The binder in this story lies across a beta sheet, on a face where hydrophobic side chains mix with threonines and a few charged residues. It also reaches the loops and helices at the sheet's edges. That surface belongs to a RusA family crossover junction endodeoxyribonuclease from Sutterella, and the binder is a 113-residue nanobody. All the structures and binding effects here are computed predictions, and none has been measured.

Target sequence: MHIFVEGEPQGKARPRVVRGHAYTPQKTRDYERLIASTFKQAAFREGFKPIKGPVELTIIARFPVPKSYSKKRREACLRGCEQPTKKPDFDNIAKACGDSLNGLAYDDDSQIVKSTITKIYHQIPGIDVFITSYKPDDS

Starting nanobody: EVQLVESGGGVVQPGGSLRLSCVASRILFSIFISAWYRQTPGNQRDWLATIFSKGKITYADSVKGRFTVSRDNAKNTVYLQMNSLRPEDTALYYCRDFNTDYWGQGTLVTVSS

Here is the predicted structure of the unmutated complex.
Amino acid sequence: MHIFVEGEPQGKARPRVVRGHAYTPQKTRDYERLIASTFKQAAFREGFKPIKGPVELTIIARFPVPKSYSKKRREACLRGCEQPTKKPDFDNIAKACGDSLNGLAYDDDSQIVKSTITKIYHQIPGIDVFITSYKPDDS
Amino acid sequence: EVQLVESGGGVVQPGGSLRLSCVASRILFSIFISAWYRQTPGNQRDWLATIFSKGKITYADSVKGRFTVSRDNAKNTVYLQMNSLRPEDTALYYCRDFNTDYWGQGTLVTVSS
């Protein structure tokens, strides 16, 4: 199944510890809720059944082109000649996606046995998330 | 402007095969991330497969084993080989460029029993 979540890609922020309690920052919670709600709507429409076995999670992270770039450079970025090399880090994006889909696409994100993340520049920032059953390549 | 042109649609009997083509222009094909979708009337477009610039391919579970994606960089073309076609595969088939979010106009596949 494929979903698109609008908004500049975000990574999982570290929980804050306040008076001995760990809290997830609200920006991270809001982003994870957006991923989850987007998934729920698509899953209901498509009749998606949670994956019981191994999962492959594939992500395209769409970054905005910096406003300081020239028109020529912006066009090159949008055609894929340049790749974004800035925060958030790829593993933090994957963690936010993986955590958001717990109990929805699968029981636990430990079922994710393969994950691929590609960062690209794009006019419409967001993340494309592809959720599929993992099957090892048959020899 | 990016341009994507799908072709190869037609009428086929159940169990038959078709090969769809998507010719891309005005794009650096070596970095091209493309996908195939299909749409039935009154429904959103359903994702079928994505092919990444380095050759990784991801298939939707509903078509894995029956559909194969390939690309020919020299021809700026992405292919969808569809085998063991079923009536439920009847749809308008689109190719998409993930880099620019451009869509082709679609090619109709009809599997009639």

Residues are numbered sequentially along each chain, without an antibody numbering scheme. At the start, the nanobody's Ile33, Trp47, Phe52 and Phe98 cover the sheet around the target's Ile60 and Phe130. CDR1 reaches toward the target's Gly80, and CDR3 meets its Arg62 and His122. Each candidate is built on the working design, the best one so far, and compared with it.

## Candidate 1: I31L

Under I31L, predicted binding to the target is better. Ile31, in CDR1, rests against the target's Gly80, while leucine brushes more lightly along Arg79, Gly80 and Cys81, where a helix gives way to a loop. Leucine branches farther from the backbone and may fit this turn more easily, though such faint contacts don't establish the cause. I31L enters the working design.

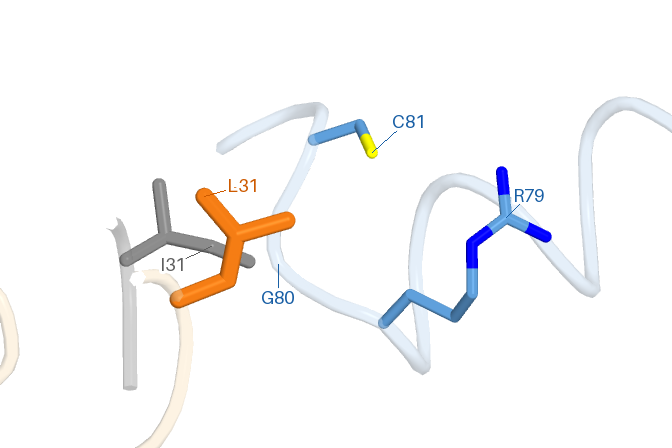
I31L beside the target's Arg79, Gly80 and Cys81, with the old side chain in gray, the new one in orange and target residues in blue. These views use one predicted model apiece and draw its polar contacts as dashes; the text follows the consensus of the predictions, so the two can differ.

## Candidate 2: R96G

Following R96G, the nanobody is expected to bind more weakly. Arg96, in CDR3, sits near the target's Arg62, so removing it looks like a way to relieve repulsion between positive charges. But glycine makes no lasting contact, and although the nanobody's Lys56 gains a hydrogen bond to the target's Thr116, its Phe52 and Phe98 lose touch with Thr118 and His2, respectively. The arginine may help hold the binding surface in shape, and it stays.

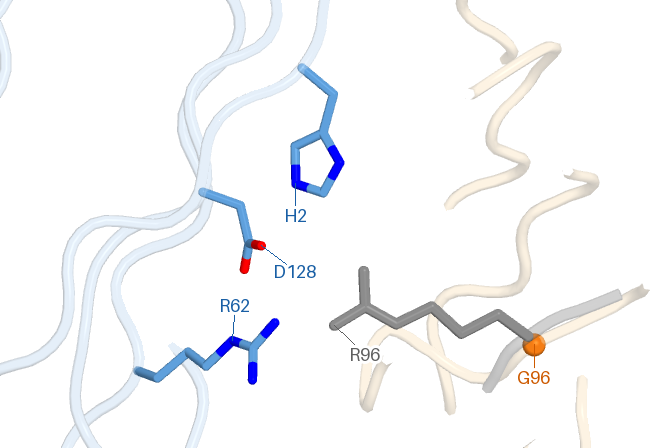
R96G with the target's His2, Arg62 and Asp128.

## Candidate 3: F98Y

By the model's reckoning, the F98Y variant is a weaker binder than the working design. Phe98, in CDR3, lies against the target's His2, Ile60, Asp128 and Phe130, and its backbone hydrogen-bonds to His122. Tyrosine keeps all of this except the His2 contact. Its hydroxyl gains no hydrogen bond to the target, so it may be an awkward polar addition to a partly hydrophobic site. The change is dropped.

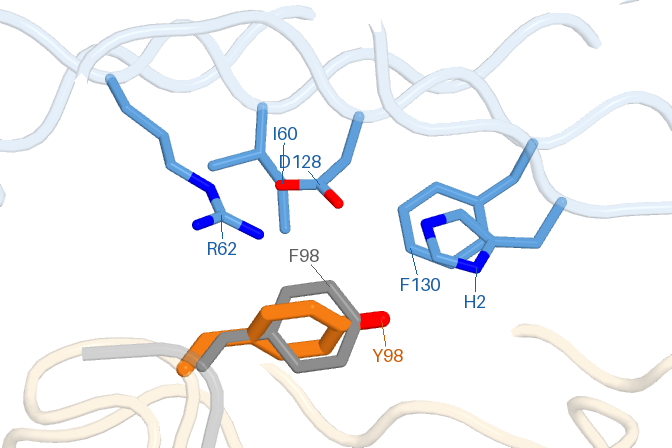
F98Y among the target's His2, Ile60, Arg62, Asp128 and Phe130.

## Candidate 4: R96V and D101S

With R96V and D101S together, the modelled interaction loses strength against the working design. In CDR3, Asp101 forms a salt bridge with the target's Arg62 and leans on His122. Serine hydrogen-bonds to His122 but cannot replace the charge pairing. Val96 finds no stable partner, and the same Phe52 and Phe98 contacts disappear as with R96G. Either change could be responsible, and neither is kept.

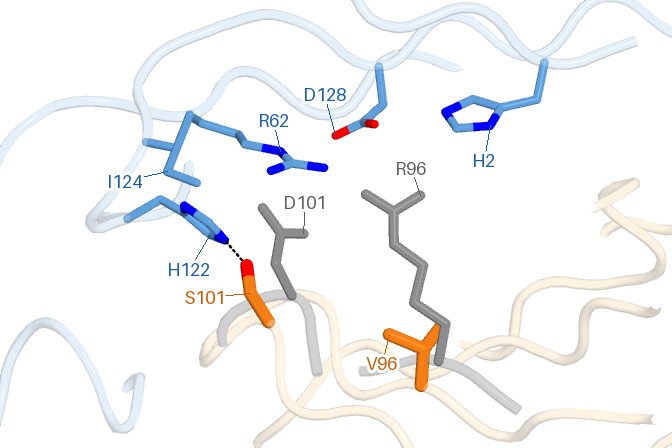
R96V and D101S near the target's His2, Arg62, His122, Ile124 and Asp128.

## Candidate 5: F98I

Under F98I, computed binding is worse. Isoleucine preserves the backbone hydrogen bond to the target's His122 but gives up the ring's contacts with the sheet. The losses spread, as the nanobody's Phe32, Ile33 and Phe52 come away from the target's Arg79, Ile60 and Thr118, respectively. A side chain that branches right beside the backbone may disturb how the loops sit. Phe98 remains for the next candidate.

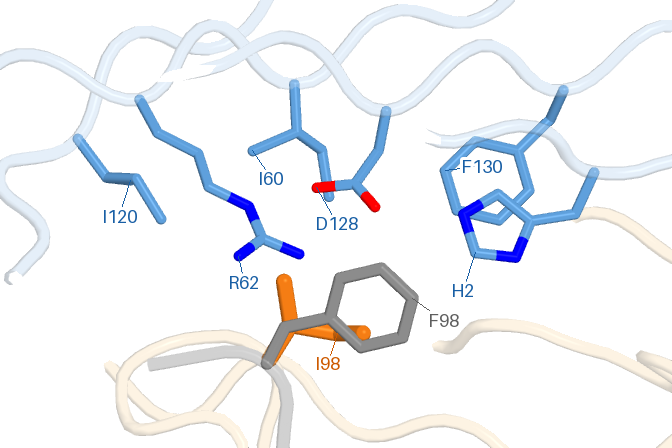
F98I with the target's His2, Ile60, Arg62, Ile120, Asp128 and Phe130.

## Candidate 6: F52Y

Following F52Y, the nanobody is predicted to bind far more weakly. Phe52, in CDR2, covers the target's Thr58, Ile60 and Thr118. Tyrosine loses Thr118, which the nanobody's Ile33 picks up, while its Lys56 switches from packing to hydrogen bonding with the target's Thr116. These shifts seem modest for so large a drop. One possibility is that the hydroxyl has neither room nor a partner against the sheet. The change is rejected.

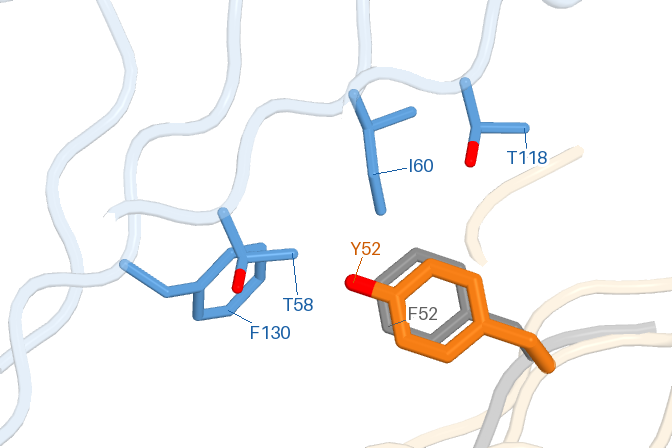
F52Y over the target's Thr58, Ile60, Thr118 and Phe130.

## Candidate 7: F32V

The model rates the F32V variant a stronger binder than the working design. Phe32, in CDR1, presses against the target's helical Arg79, whereas the smaller valine only grazes it. Less contact does not itself explain a gain, but shedding a bulky ring might let the loop settle more comfortably. F32V is carried forward alongside I31L.

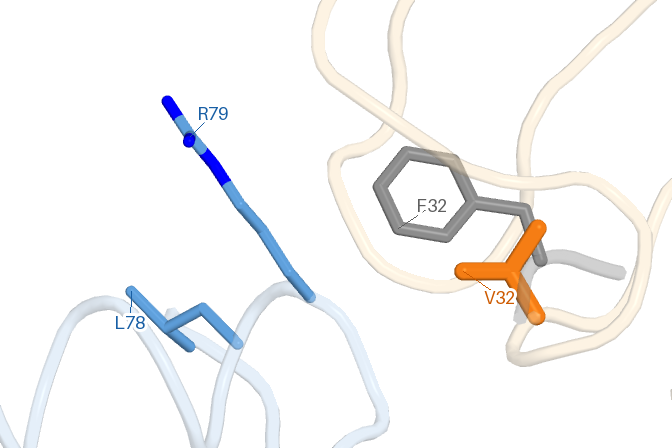
F32V beside the target's Leu78 and Arg79.

## Candidate 8: I27L

The interaction made by the I27L variant roughly keeps the predicted strength of the working design. Ile27, in CDR1, has only a glancing contact with the target's Arg79, and leucine has no persistent contact at all. There seems to be little to lose in this swap, and the working design retains isoleucine.

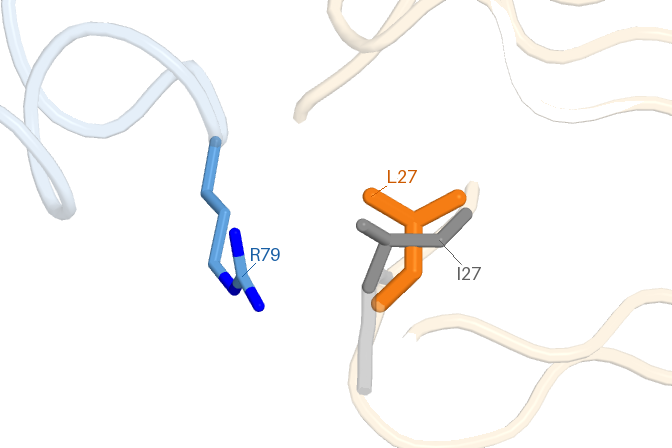
I27L near the target's Arg79.

## Candidate 9: T50A

Under T50A, modelled binding is essentially unaffected. Threonine and alanine at this CDR2 position both just reach the target's Phe130. The threonine's hydroxyl and methyl groups apparently add little against that aromatic ring. With nothing gained, Thr50 stays.

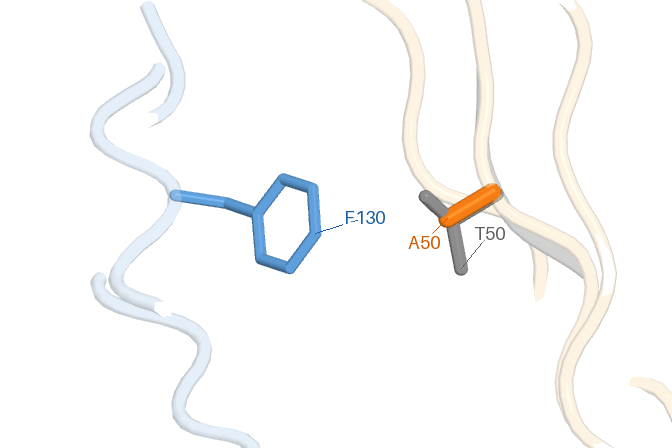
T50A next to the target's Phe130.

## Candidate 10: Y59F

Following Y59F, the nanobody is expected to bind about as strongly as before. Either ring at this CDR2 position only skims the target's Thr132. The hydroxyl that distinguishes them, so consequential at position 52, seems to matter little at the fringe of the interface. The change is not adopted.

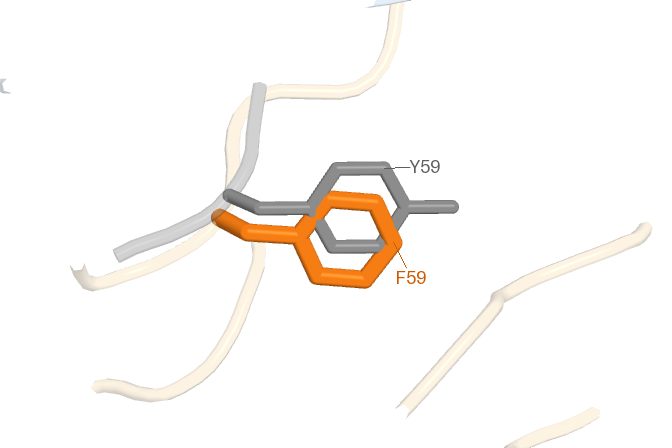
Y59F, with no target residue close enough to be drawn.

## Candidate 11: K56S and T58S

By the model's reckoning, the variant with K56S and T58S is about as good a binder as the working design. Lys56, in CDR2, makes a salt bridge with the target's Glu56 and lies along Thr116, but is also near the positively charged Lys114. Serine gives up attraction and repulsion alike, which may roughly cancel.

The nanobody's Thr58 lightly touches the target's Glu56, Thr58 and Thr132, and serine there loses only the faint Thr132 contact. The pair is set aside.

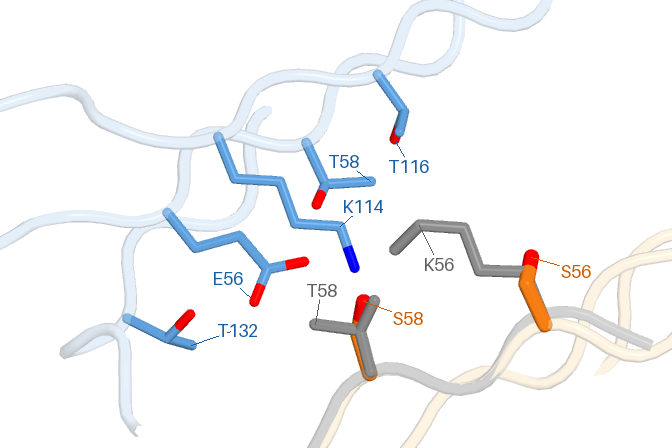
K56S and T58S facing the target's Glu56, Thr58, Lys114, Thr116 and Thr132.

## Candidate 12: L31E

With L31E, the computed interaction holds about the strength of the working design. Glutamate brushes the target's Arg79, Gly80 and Cys81 just as leucine does, without forming a salt bridge to the arginine. Elsewhere, the framework's Trp47 gains contact with the target's Met1. Tolerance of a charge suggests that position 31 is fairly exposed to water. Leu31 stays.

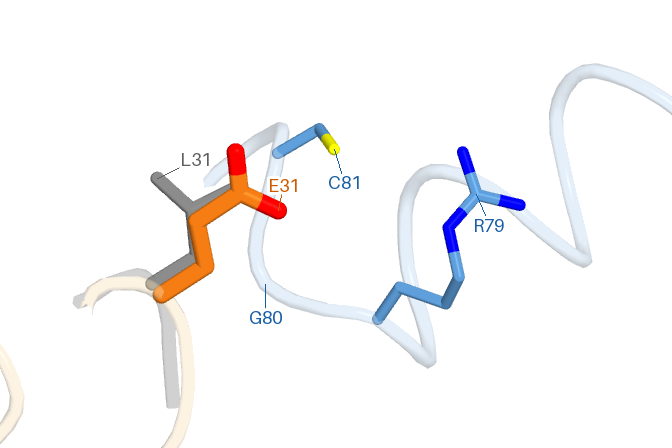
L31E alongside the target's Arg79, Gly80 and Cys81.

## Candidate 13: F98M

Under F98M, predicted binding is better. Methionine keeps the backbone hydrogen bond to the target's His122 but, like isoleucine, loses the ring's contacts with His2, Ile60, Asp128 and Phe130. This time there are no losses elsewhere, and the nanobody's Ile27 settles against the target's Arg79.

A flexible, unbranched side chain may accommodate the interface better than a rigid ring or a branched one, though the contacts alone don't account for the gain. F98M joins the working design.

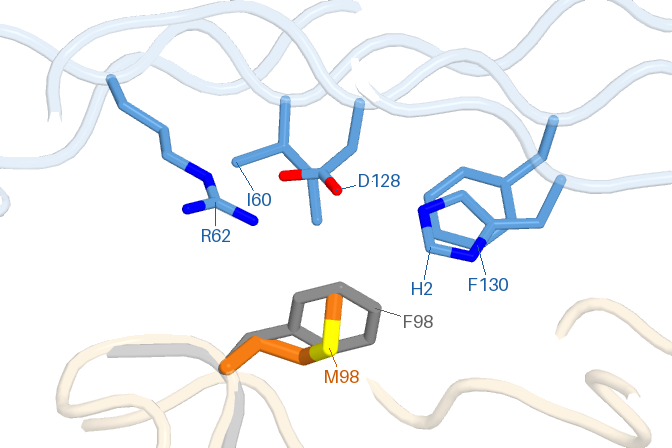
F98M among the target's His2, Ile60, Arg62, Asp128 and Phe130.

## Candidate 14: D101Q

Following D101Q, the nanobody is predicted to bind far more weakly, and the model cannot place it on the target with confidence. Asp101 pairs with the target's Arg62 and both touches and hydrogen-bonds to His122. Glutamine is longer and neutral, so it cannot make that salt bridge, but its actual contacts are uncertain.

Together with the earlier D101S pairing, this suggests that a short acidic side chain matters here, perhaps also by offsetting the charge of the nanobody's Arg96. Asp101 is retained.

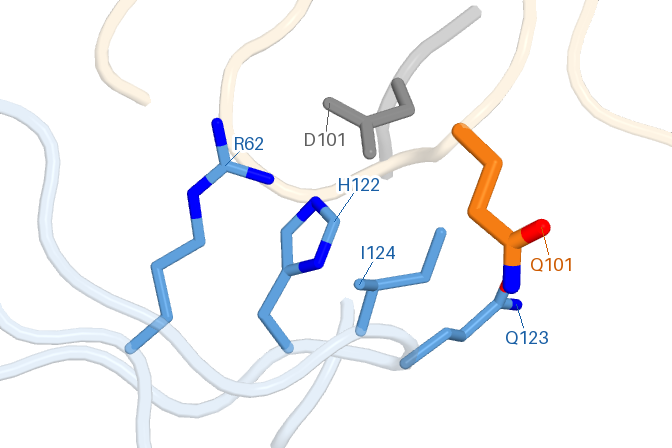
D101Q near the target's Arg62, His122, Gln123 and Ile124.

## Candidate 15: L31Y and R96G

The model judges the variant with L31Y and R96G a weaker binder than the working design. Tyr31 trades leucine's light contacts for a firmer one with the target's Cys81, and Gly96 again has no partner. The nanobody's Thr50 closes on the target's Phe130, and its Met98 on Ile60 and Asp128, yet the added contact doesn't rescue the pair.

R96G is the likelier cause, since it was unfavorable alone, but the tyrosine's share is unknown. Both changes are dropped.

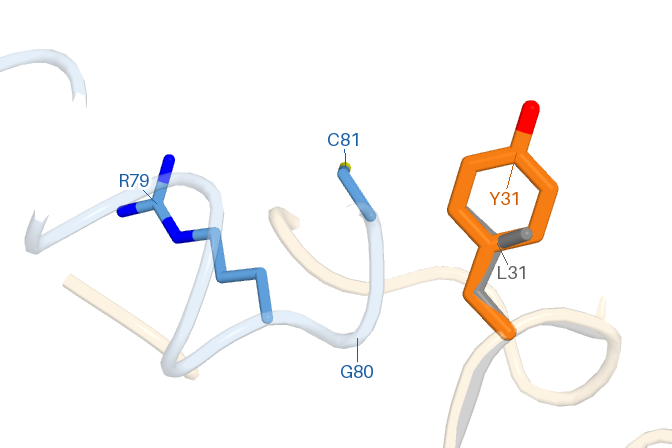
L31Y beside the target's Arg79, Gly80 and Cys81.

## Candidate 16: R26H and L31R

With R26H and L31R, the interaction is expected to stay about level with that of the working design. Position 26, in CDR1, hydrogen-bonds to the target's Arg79 through its backbone, which histidine supplies as well as arginine does. Arg31 lies against the target's Cys81. The result fits a forgiving edge of the interface, although opposing effects could be hidden in the pair. Neither change is taken up.

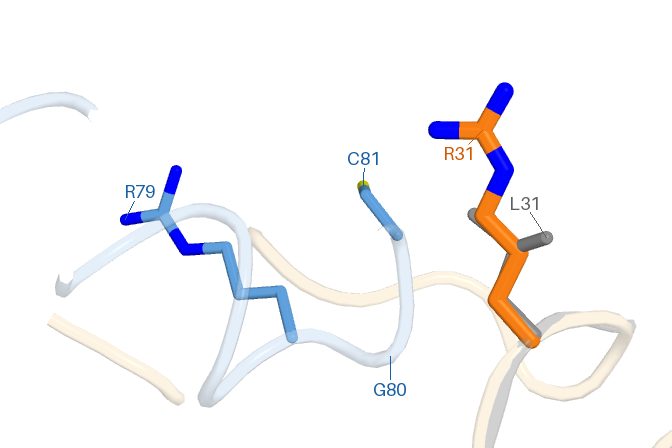
L31R with the target's Arg79, Gly80 and Cys81.

## Candidate 17: K56S and T58I

Under K56S and T58I, modelled binding is better. Ser56 again gives up the salt bridge to the target's Glu56 and the contact with Thr116. Where the nanobody's Thr58 only skimmed the sheet, isoleucine nestles against the target's Thr58 and Phe130. The nanobody's Ile33 and Phe52 both lose contact with the target's Thr118.

K56S brought no gain when paired with T58S, which points to the larger hydrophobic side chain at position 58. That remains an inference, because the earlier pair was tested before F98M and T58I is never tried alone. Both changes are kept.

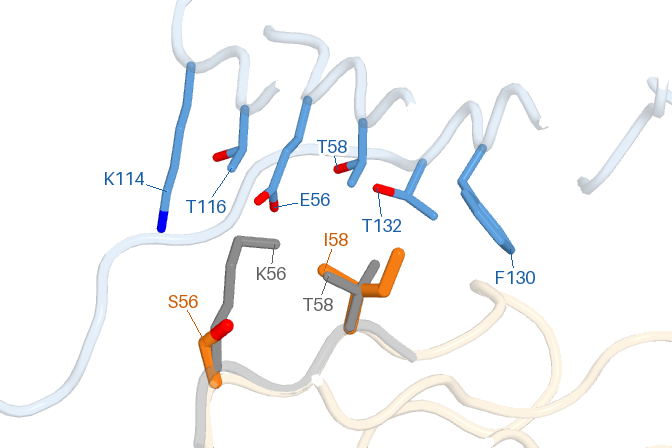
K56S and T58I facing the target's Glu56, Thr58, Lys114, Thr116, Phe130 and Thr132.

## The final design

The best design overall carries I31L, F32V, K56S, T58I and F98M. It is predicted to bind far better than the starting nanobody, and its interface is modelled with confidence.

Final sequence: EVQLVESGGGVVQPGGSLRLSCVASRILFSLVISAWYRQTPGNQRDWLATIFSKGSIIYADSVKGRFTVSRDNAKNTVYLQMNSLRPEDTALYYCRDMNTDYWGQGTLVTVSS

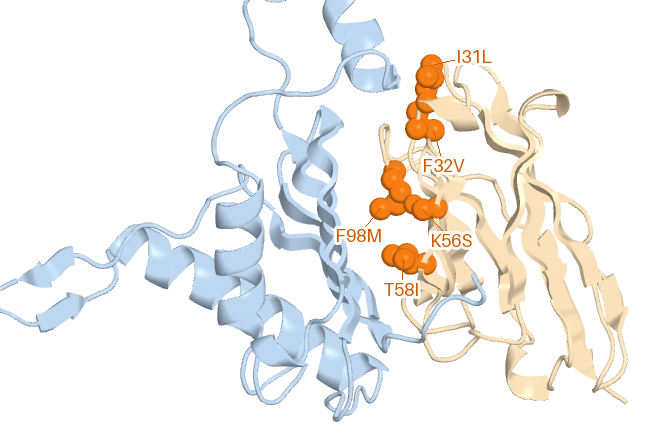
The whole final complex, with the target in pale blue, the nanobody in pale orange and the side chains that differ from the start as orange spheres.

## What this target wants from a binder

The predictions favor hydrophobic cover over the target's Thr58, Ile60 and Phe130, supplied by the nanobody's Ile33, Trp47, Phe52 and Ile58. Alongside it, the framework's Tyr37 hydrogen-bonds to the target's His2, and Asp61 and Lys64 to Ser133. These framework residues and Ile33 are never varied, so their importance is inferred from contacts alone.

In CDR3, the model prefers aspartate at 101 opposite the target's Arg62, arginine at 96 despite the neighboring positive charge, and flexible methionine at 98. The backbones of Met98 and Asn99 hydrogen-bond to the target's His122. In CDR1, it favors leucine over isoleucine at 31, where charged side chains also seem tolerated, and valine over phenylalanine at 32. The swaps tried at 27, 50 and 59 make little difference, and the salt bridge from position 56 appears dispensable.

The predictions argue against tyrosine at 52 or 98, isoleucine at 98 and glycine at 96. They also warn against giving up the acidic side chain at 101, whose replacement by glutamine leaves the model with no reliable way to seat the nanobody on this target.